Design review of a minibinder against a bacterial helix-turn-helix protein

The target was a bacterial sigma factor-like helix-turn-helix DNA-binding protein, or possibly one domain of it.

Target sequence: HNLELAFEKETRLELFNRALSTLPFLQREAFIFQQEGFSLMEIAELTHESQETIKSRLRYARNHIKSKVGAQL

Starting binder, 73 residues: NKYFDSIERLYSLVQASDVEEEARRTLESLYEEGKRKKEAGASSSALITALREFLQALERLAPEALNGLAPSQ

Structure prediction before any mutation:
Amino acid sequence: HNLELAFEKETRLELFNRALSTLPFLQREAFIFQQEGFSLMEIAELTHESQETIKSRLRYARNHIKSKVGAQL
Amino acid sequence: NKYFDSIERLYSLVQASDVEEEARRTLESLYEEGKRKKEAGASSSALITALREFLQALERLAPEALNGLAPSQ
């Protein structure tokens, strides 16, 4: 019981790490800044990009991670 | 300062990870440089640059430290 849950949690962490490593750099960067608590506007300023560009990068990153982590067995 | 606070949090992930010593020393050096800039009253622009450089080095030298960003389940 608990060993299977522990294994599933560890597998989930591995899928998350792989999803991060397989994101293109700019999408990964934006995602990490969002996790650090920066707003869309702040990330745009950090990266010298438009807010629309950052919004697109964050949408891509979240979908990518959800696809990789949510598909676990 | 929010930008240095982020450097500090990311560095704590490095300290919590089993990172190779050479990578740890390089990241420590970048952390200390950012700290010196903050203490000297550096502009937000300078601290933003320090944050981006720290994250880029972290991803290159010790990407496993980013495992600490995984949601706890």
């Amino acid at each position: 019981h608990n060993l299977e849950l522990a294994f599933e949690k560890e597998t989930r962490l591995e899928l998350f790490n792989r999803a991060l490593s397989t994101l293109p750099f700019l999408q990964r960067e934006a995602f990490i800044f969002q996790q650090e608590g920066f707003s869309l506007m702040e990330i745009a300023e950090l990266t010298h990009e438009s807010q629309e560009t950052i919004k697109s990068r964050l949408r891509y990153a979240r979908n990518h991670i959800k696809s990789k982590v949510g598909a676990q067995l | 300062n929010k930008y240095f606070d982020s450097i500090e949090r990311l560095y704590s992930l490095v300290q919590a990870s089993d990172v190779e010593e050479e990578a740890r020393r390089t990241l420590e050096s970048l952390y200390e440089e950012g700290k010196r800039k903050k203490e000297a009253g550096a502009s937000s622009s300078a601290l933003i640059t320090a944050l981006r450089e720290f994250l880029q080095a972290l991803e290159r030298l010790a990407p496993e430290a980013l495992n600490g960003l995984a949601p706890s389940q």

The site was mostly helical, with nonpolar target residues such as Phe16, Phe25, Ile32, Phe33, Phe38 and Leu46 set among the charged Arg28, Glu29, Glu36 and Glu42. The starting binder met it with helices 1, 3 and 4. All structures and binding effects here were model predictions, and experiments might show something different. Each round began from the best design so far and was compared with it.

Round 1 changed binder leucine 10 to tyrosine and serine 72 to glutamine. Leu10, in helix 1, had rested against target Glu36, while Ser72, in helix 4, had grazed target Lys9. The pair left the predicted hold on the target looser. No reliable bound arrangement emerged, so contacts could not explain the loss.

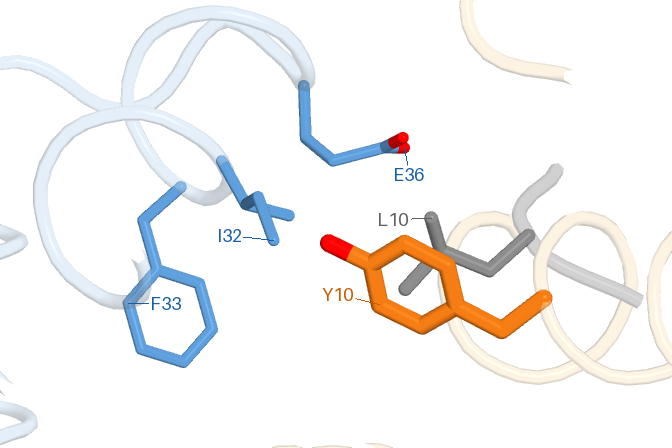
Leucine 10 to tyrosine, with the old side chain in gray, the new one in orange, and target Ile32, Phe33 and Glu36 in blue. Here and below, any dashes link polar atoms that lie close in one sampled model; the discussion ignores those that don't recur across predictions.

Round 2 changed lysine 2 to arginine and serine 72 to glutamate. Lys2, in helix 1, had lain against target Phe38, formed a salt bridge with Glu42 and hydrogen-bonded to the Gly37 backbone; Ser72 had only brushed the target. Given these substitutions, the model expected essentially unaltered binding. Arg2 kept the packing and salt bridge without the backbone bond, which suggested that bond was dispensable. Glu72 made no lasting contact, and neither change was kept.

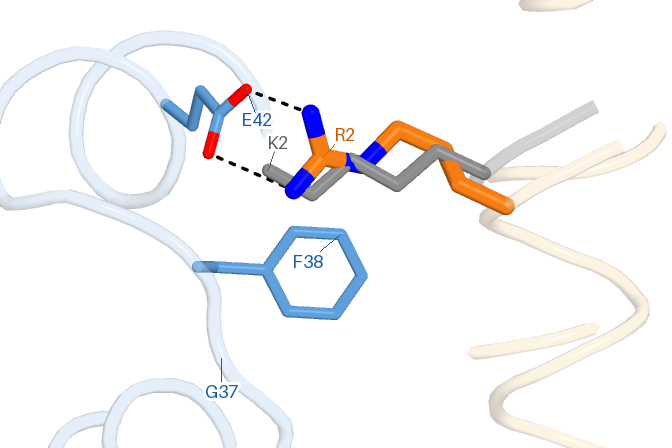
Lysine 2 to arginine, with target Gly37, Phe38 and Glu42.

Round 3 changed arginine 52 to phenylalanine and leucine 66 to asparagine. Arg52, in helix 3, had paired with target Glu29 and touched Thr47, and Leu66, in helix 4, had covered target Ile32. Predicted binding afterward was greatly reduced. The model could not place the binder with confidence. Removing either a charge pair or a nonpolar contact could have been responsible.

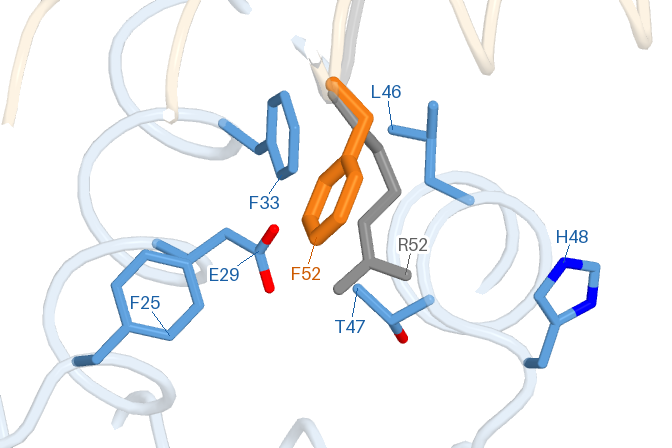
Arginine 52 to phenylalanine, overlaid on the earlier pose, with target Glu29, Phe33 and Thr47.

Round 4 changed serine 44 to glutamate and proline 71 to alanine. Ser44, in helix 3, had made no consistent contact, and Pro71, in helix 4, had leaned on target Phe16. The modelled hold became tighter, and both substitutions were carried forward. Glu44 sat near the like charge of target Glu45 and Ala71 had no steady partner, so neither explained the gain directly. Binder Gln73, however, gained a hydrogen bond to target Gln35, perhaps because removing proline let the chain end rearrange.

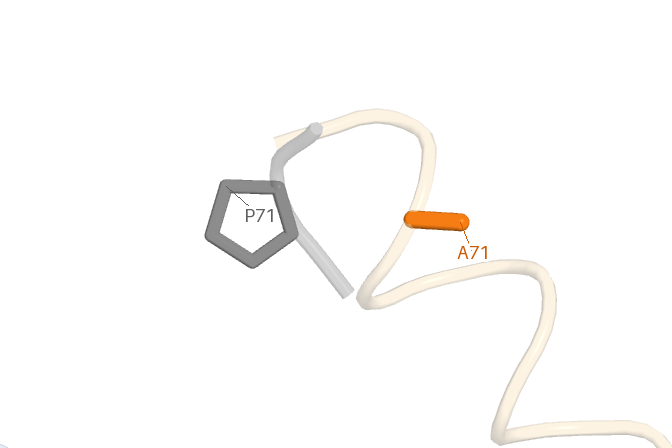
Proline 71 to alanine, with the earlier binder overlaid on the new pose and no target residue near enough to draw.

Round 5 changed leucine 51 to methionine and arginine 52 to histidine. In helix 3, Leu51 had nestled against target Phe33, Phe38 and Leu46, beside the Arg52 salt bridge to target Glu29. With this pair, the model expected sharply diminished binding. The binder shifted: Met51 lacked the Phe38 contact, and His52 hydrogen-bonded to target His48 and the Leu46 backbone instead of engaging Glu29. Binder Leu55 also left target Ile32. The new bonds apparently could not make up for the disturbed center.

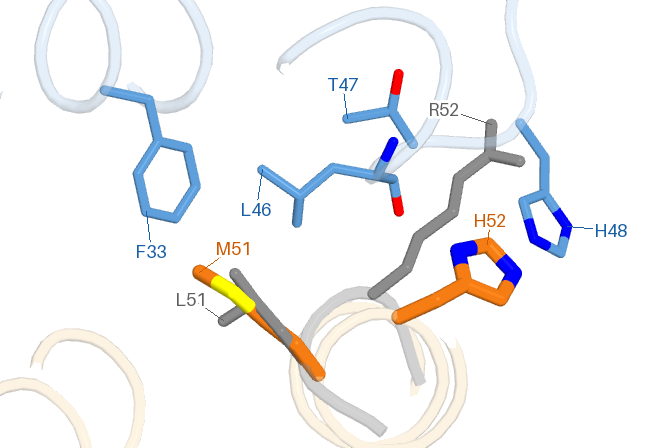
Arginine 52 to histidine and leucine 51 to methionine, with the earlier binder overlaid on the new pose beside target Phe33, Leu46, Thr47 and His48.

Round 6 changed only serine 6 to alanine. This helix 1 serine had hydrogen-bonded to target Glu36 and touched Phe38. Binding after the substitution was computed to be reduced. Ala6 still met Phe38, so the missing hydroxyl and its bond to the carboxylate were the likely cause.

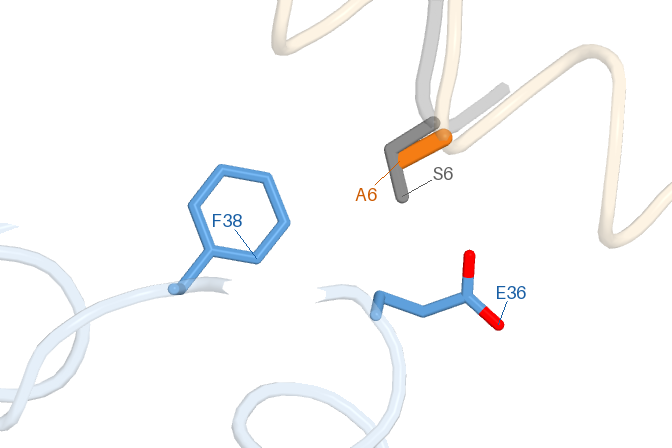
Serine 6 to alanine, with target Glu36 and Phe38.

Round 7 changed arginine 52 to asparagine, replacing the side chain that had reached target Glu29 and Thr47. This alone left the predicted hold far looser. No dependable pose was found. Asparagine is short and neutral, so the position probably needed arginine's reach, its positive charge or both.

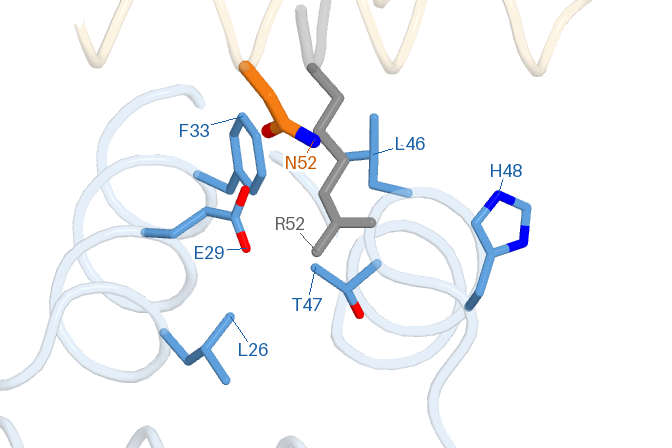
Arginine 52 to asparagine, with target Glu29, Phe33 and Thr47.

Round 8 combined serine 6 to alanine with glutamate 59 to tyrosine. Ser6 had bonded to target Glu36, while Glu59, in helix 3, had touched target Phe25 and formed a salt bridge with Arg28. Given both, the model expected greatly diminished binding. It settled on no trustworthy arrangement. The loss exceeded that from Ala6 alone, suggesting that tyrosine added a penalty.

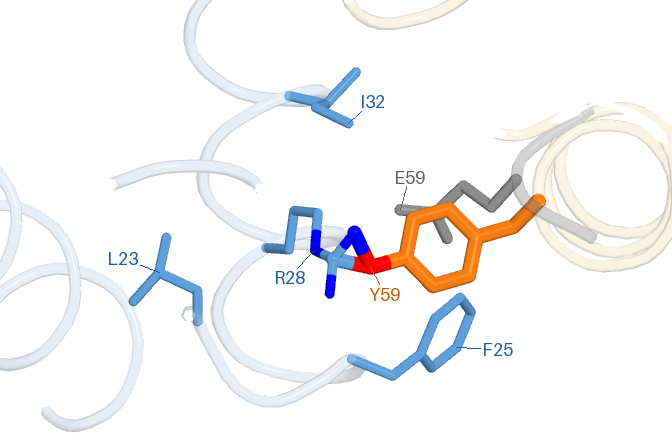
Glutamate 59 to tyrosine, with target Leu23, Phe25, Arg28 and Ile32.

Round 9 changed glutamate 44 back to serine and glutamate 59 to tyrosine. Glu44 had been near target Glu45, and Glu59 against target Phe25 and Arg28. Predicted binding was again greatly reduced. Ser44 had no stable partner, while Tyr59 lay against Arg28 and hydrogen-bonded to it but missed Phe25. Binder Ile48 and Leu51 also lost some packing. The bulky ring may have fitted poorly, although the reversal at position 44 could have contributed.

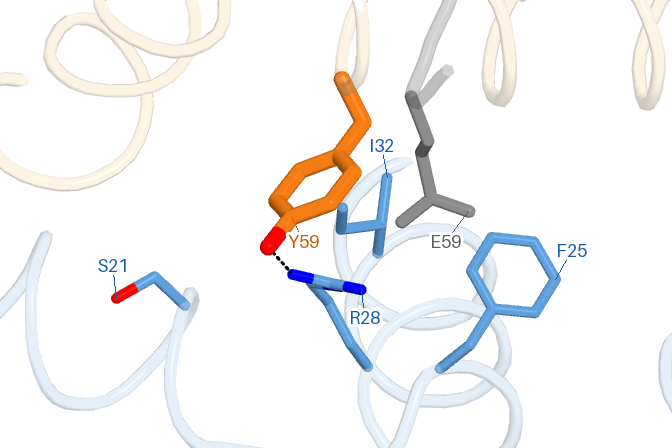
Glutamate 59 to tyrosine, with target Ser21, Phe25, Arg28 and Ile32.

Round 10 changed lysine 2 to phenylalanine and glutamate 59 to lysine. The old residues had formed salt bridges with target Glu42 and Arg28, respectively. The substitutions left the modelled hold looser. The binder sat differently, with Phe2 on target Leu26 and Lys59 on target Phe38. Losing the charge pair with Glu42, or bringing a positive charge toward Arg28, may have disfavored the original orientation.

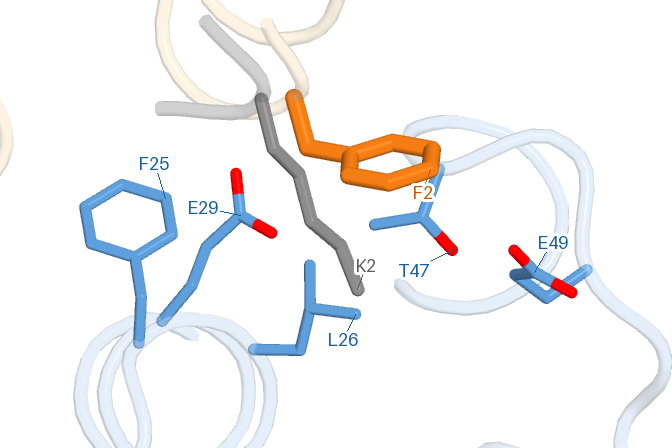
Lysine 2 to phenylalanine, with the earlier binder overlaid on the new pose beside target Phe25, Leu26 and Glu29.

Round 11 changed lysine 2 to tyrosine and leucine 55 to arginine. Lys2 had engaged target Gly37, Phe38 and Glu42, and Leu55, in helix 3, had fitted against target Glu29, Ile32 and Phe33. Here the model expected much weaker binding. The binder's placement was uncertain. Burying a charge among nonpolar side chains was a plausible cost, but it could not be separated from the loss of Lys2.

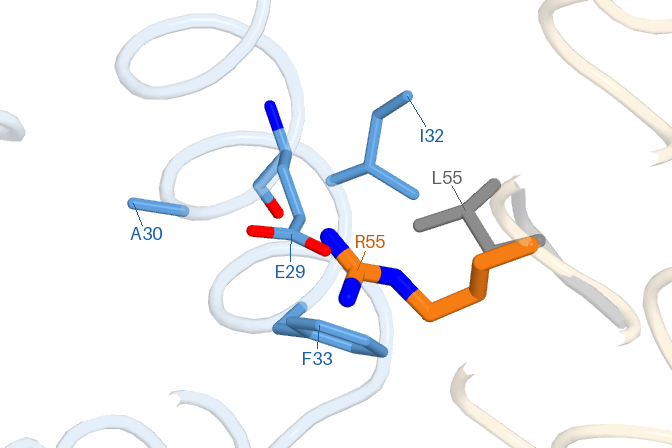
Leucine 55 to arginine, overlaid on the earlier pose, with target Glu29, Ile32 and Phe33.

Round 12 changed only lysine 2 to methionine, at the same contact with target Gly37, Phe38 and Glu42. Computed binding afterward was reduced. Met2 still lay against Phe38 and Glu42 but made neither the salt bridge nor the backbone bond. Since arginine had been tolerated without that bond, positive charge seemed the important feature.

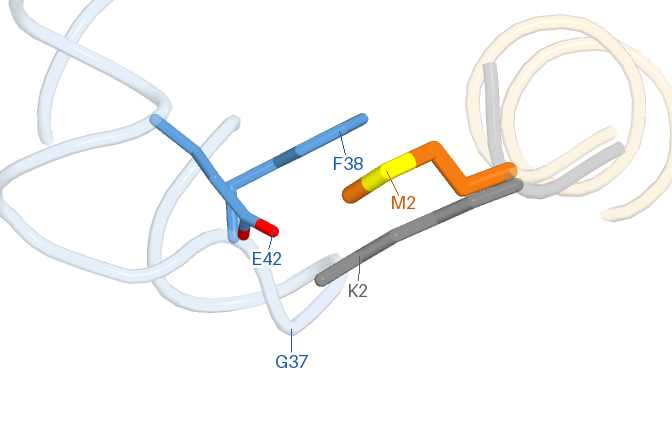
Lysine 2 to methionine, with target Gly37, Phe38 and Glu42.

Round 13 changed isoleucine 48 to alanine in helix 3, where it had contacted target Glu45 and Leu46. The predicted hold became tighter, making this the best design so far. Ala48 retained Leu46, and binder Arg52 gained packing against target Phe33, perhaps because a smaller neighbor let the helix settle. The bond from binder Gln73 to target Gln35 disappeared, so it was apparently not essential.

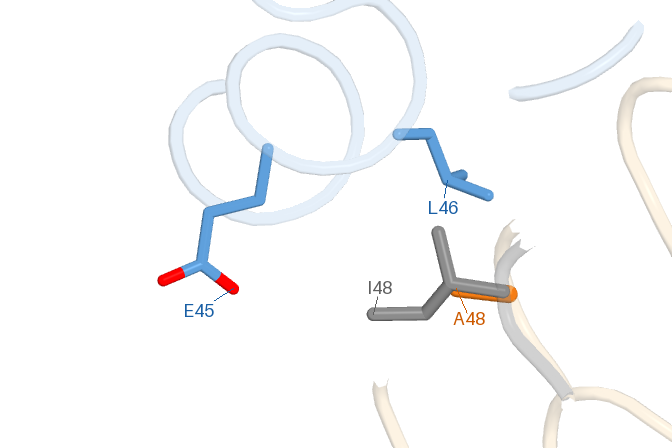
Isoleucine 48 to alanine, with target Glu45 and Leu46.

Round 14 changed glutamate 59 to isoleucine, replacing the partner of target Phe25 and Arg28. Given this substitution, the model expected improved binding, and it was carried forward. Ile59 fitted among target Phe25, Arg28, Glu29 and Ile32. Binder Gln56 gained a hydrogen bond to Glu29 and binder Arg60 reached Phe25, although Arg52 now lay near the like charge of target Arg57. Compact nonpolar packing, which can use the carbon stems of charged residues, apparently outweighed the lost salt bridge.

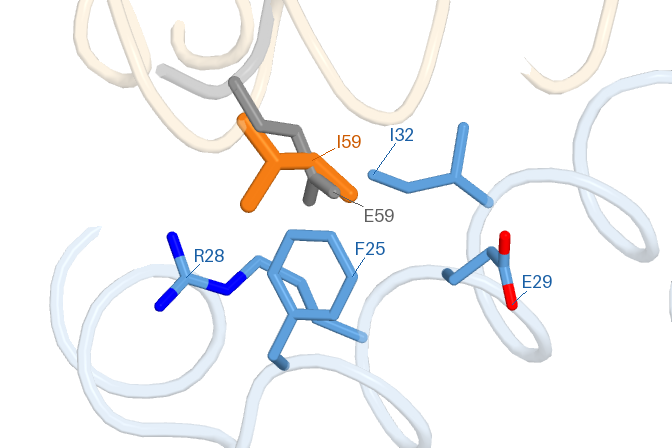
Glutamate 59 to isoleucine, with target Phe25, Arg28, Glu29 and Ile32.

Round 15 changed serine 6 to threonine and alanine 70 to glycine. Ser6 had bonded to target Glu36 beside Phe38, and Ala70, in helix 4, had rested on target Phe16. Predicted binding was about unchanged, and neither was kept. Thr6 touched Glu36 and Phe38 without the hydrogen bond, while Gly70 only skimmed target Leu13, Phe16 and Asn17. Threonine's extra packing may have compensated for the bond in a way alanine could not.

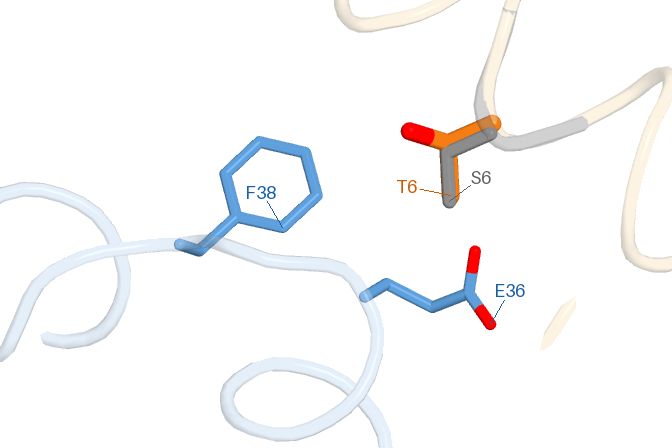
Serine 6 to threonine, with target Glu36 and Phe38.

Round 16 changed leucine 55 to histidine where it had met target Glu29, Ile32 and Phe33. This left the modelled hold looser. His55 kept those neighbors and added a hydrogen bond to the Glu29 backbone, but binder Arg52 lost packing against Glu29, and Arg60 against target Phe25. A polar ring probably suited this largely nonpolar spot less well than leucine.

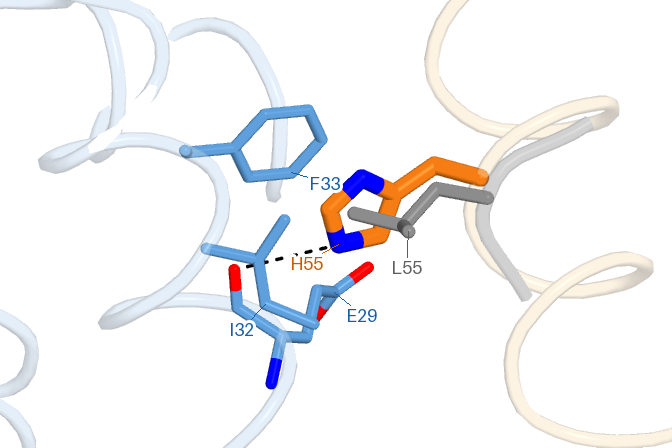
Leucine 55 to histidine, with target Glu29, Ile32 and Phe33.

Round 17 changed arginine 9 to leucine. In helix 1, Arg9 had formed a salt bridge with target Glu36 and hydrogen-bonded to its backbone. The model expected roughly unaltered binding, and the substitution was not retained. Leu9 scarcely reached Glu36, suggesting that arginine's bonds gave little net benefit, as is common when water competes for charged groups.

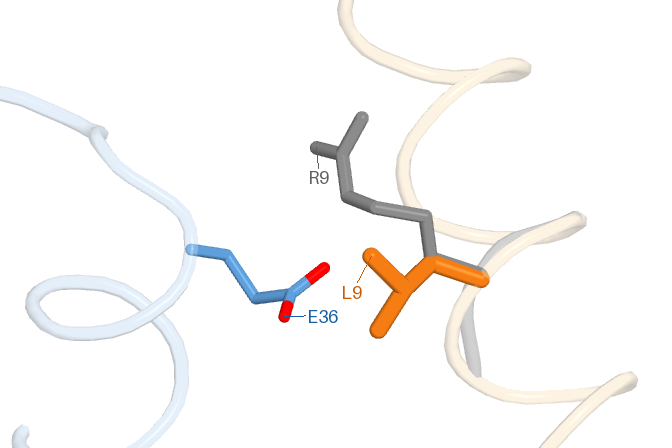
Arginine 9 to leucine, with target Glu36.

Round 18 changed arginine 9 to lysine, again opposite target Glu36. Computed binding was about unchanged, so arginine stayed. The lysine lay against Glu36 and kept the salt bridge without the backbone bond, consistent with a tolerant position.

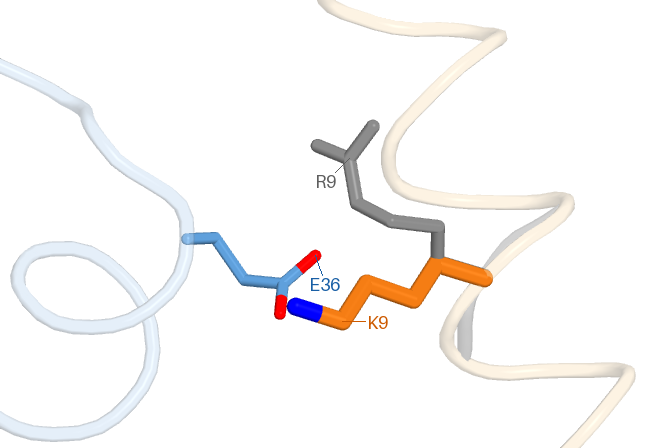
Arginine 9 to lysine, with target Glu36.

The best design overall came from round 14 and was predicted to bind far better than the start, with a confidently modelled interface. It carried serine 44 to glutamate, isoleucine 48 to alanine, glutamate 59 to isoleucine and proline 71 to alanine.

Final binder: NKYFDSIERLYSLVQASDVEEEARRTLESLYEEGKRKKEAGASESALATALREFLQALIRLAPEALNGLAASQ

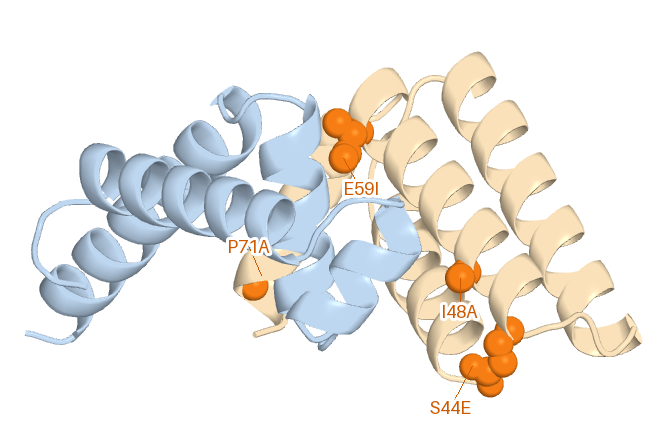
The whole final complex, with the target in pale blue, the binder in pale orange and side chains differing from the start as orange spheres.

The predictions favored a binder whose helix 3 laid aliphatic side chains across target Phe25, Ile32, Phe33 and Phe38. Binder Leu51, Leu55 and Ile59 supplied these, with a long, positive Arg52 reaching target Glu29 and a small alanine at position 48. On helix 1, they favored a positive residue at position 2 facing target Glu42, and serine or possibly threonine at position 6 beside target Glu36. Position 9 tolerated both lysine and leucine. Helix 4 covered target Ile32 and Phe16 through Leu66, Leu69 and Ala70, though their separate contributions were untested, and Glu44 and Ala71 were supported only as a pair.

The predictions argued against removing the charge at binder position 2, using alanine at 6, putting a shorter neutral residue at 52 or placing a polar one at 55. Tyrosine and lysine at 59 also appeared unfavorable, though both were tried only alongside other substitutions. Near target Phe25 and Ile32, the model favored a close nonpolar fit over an added hydrogen bond or a salt bridge.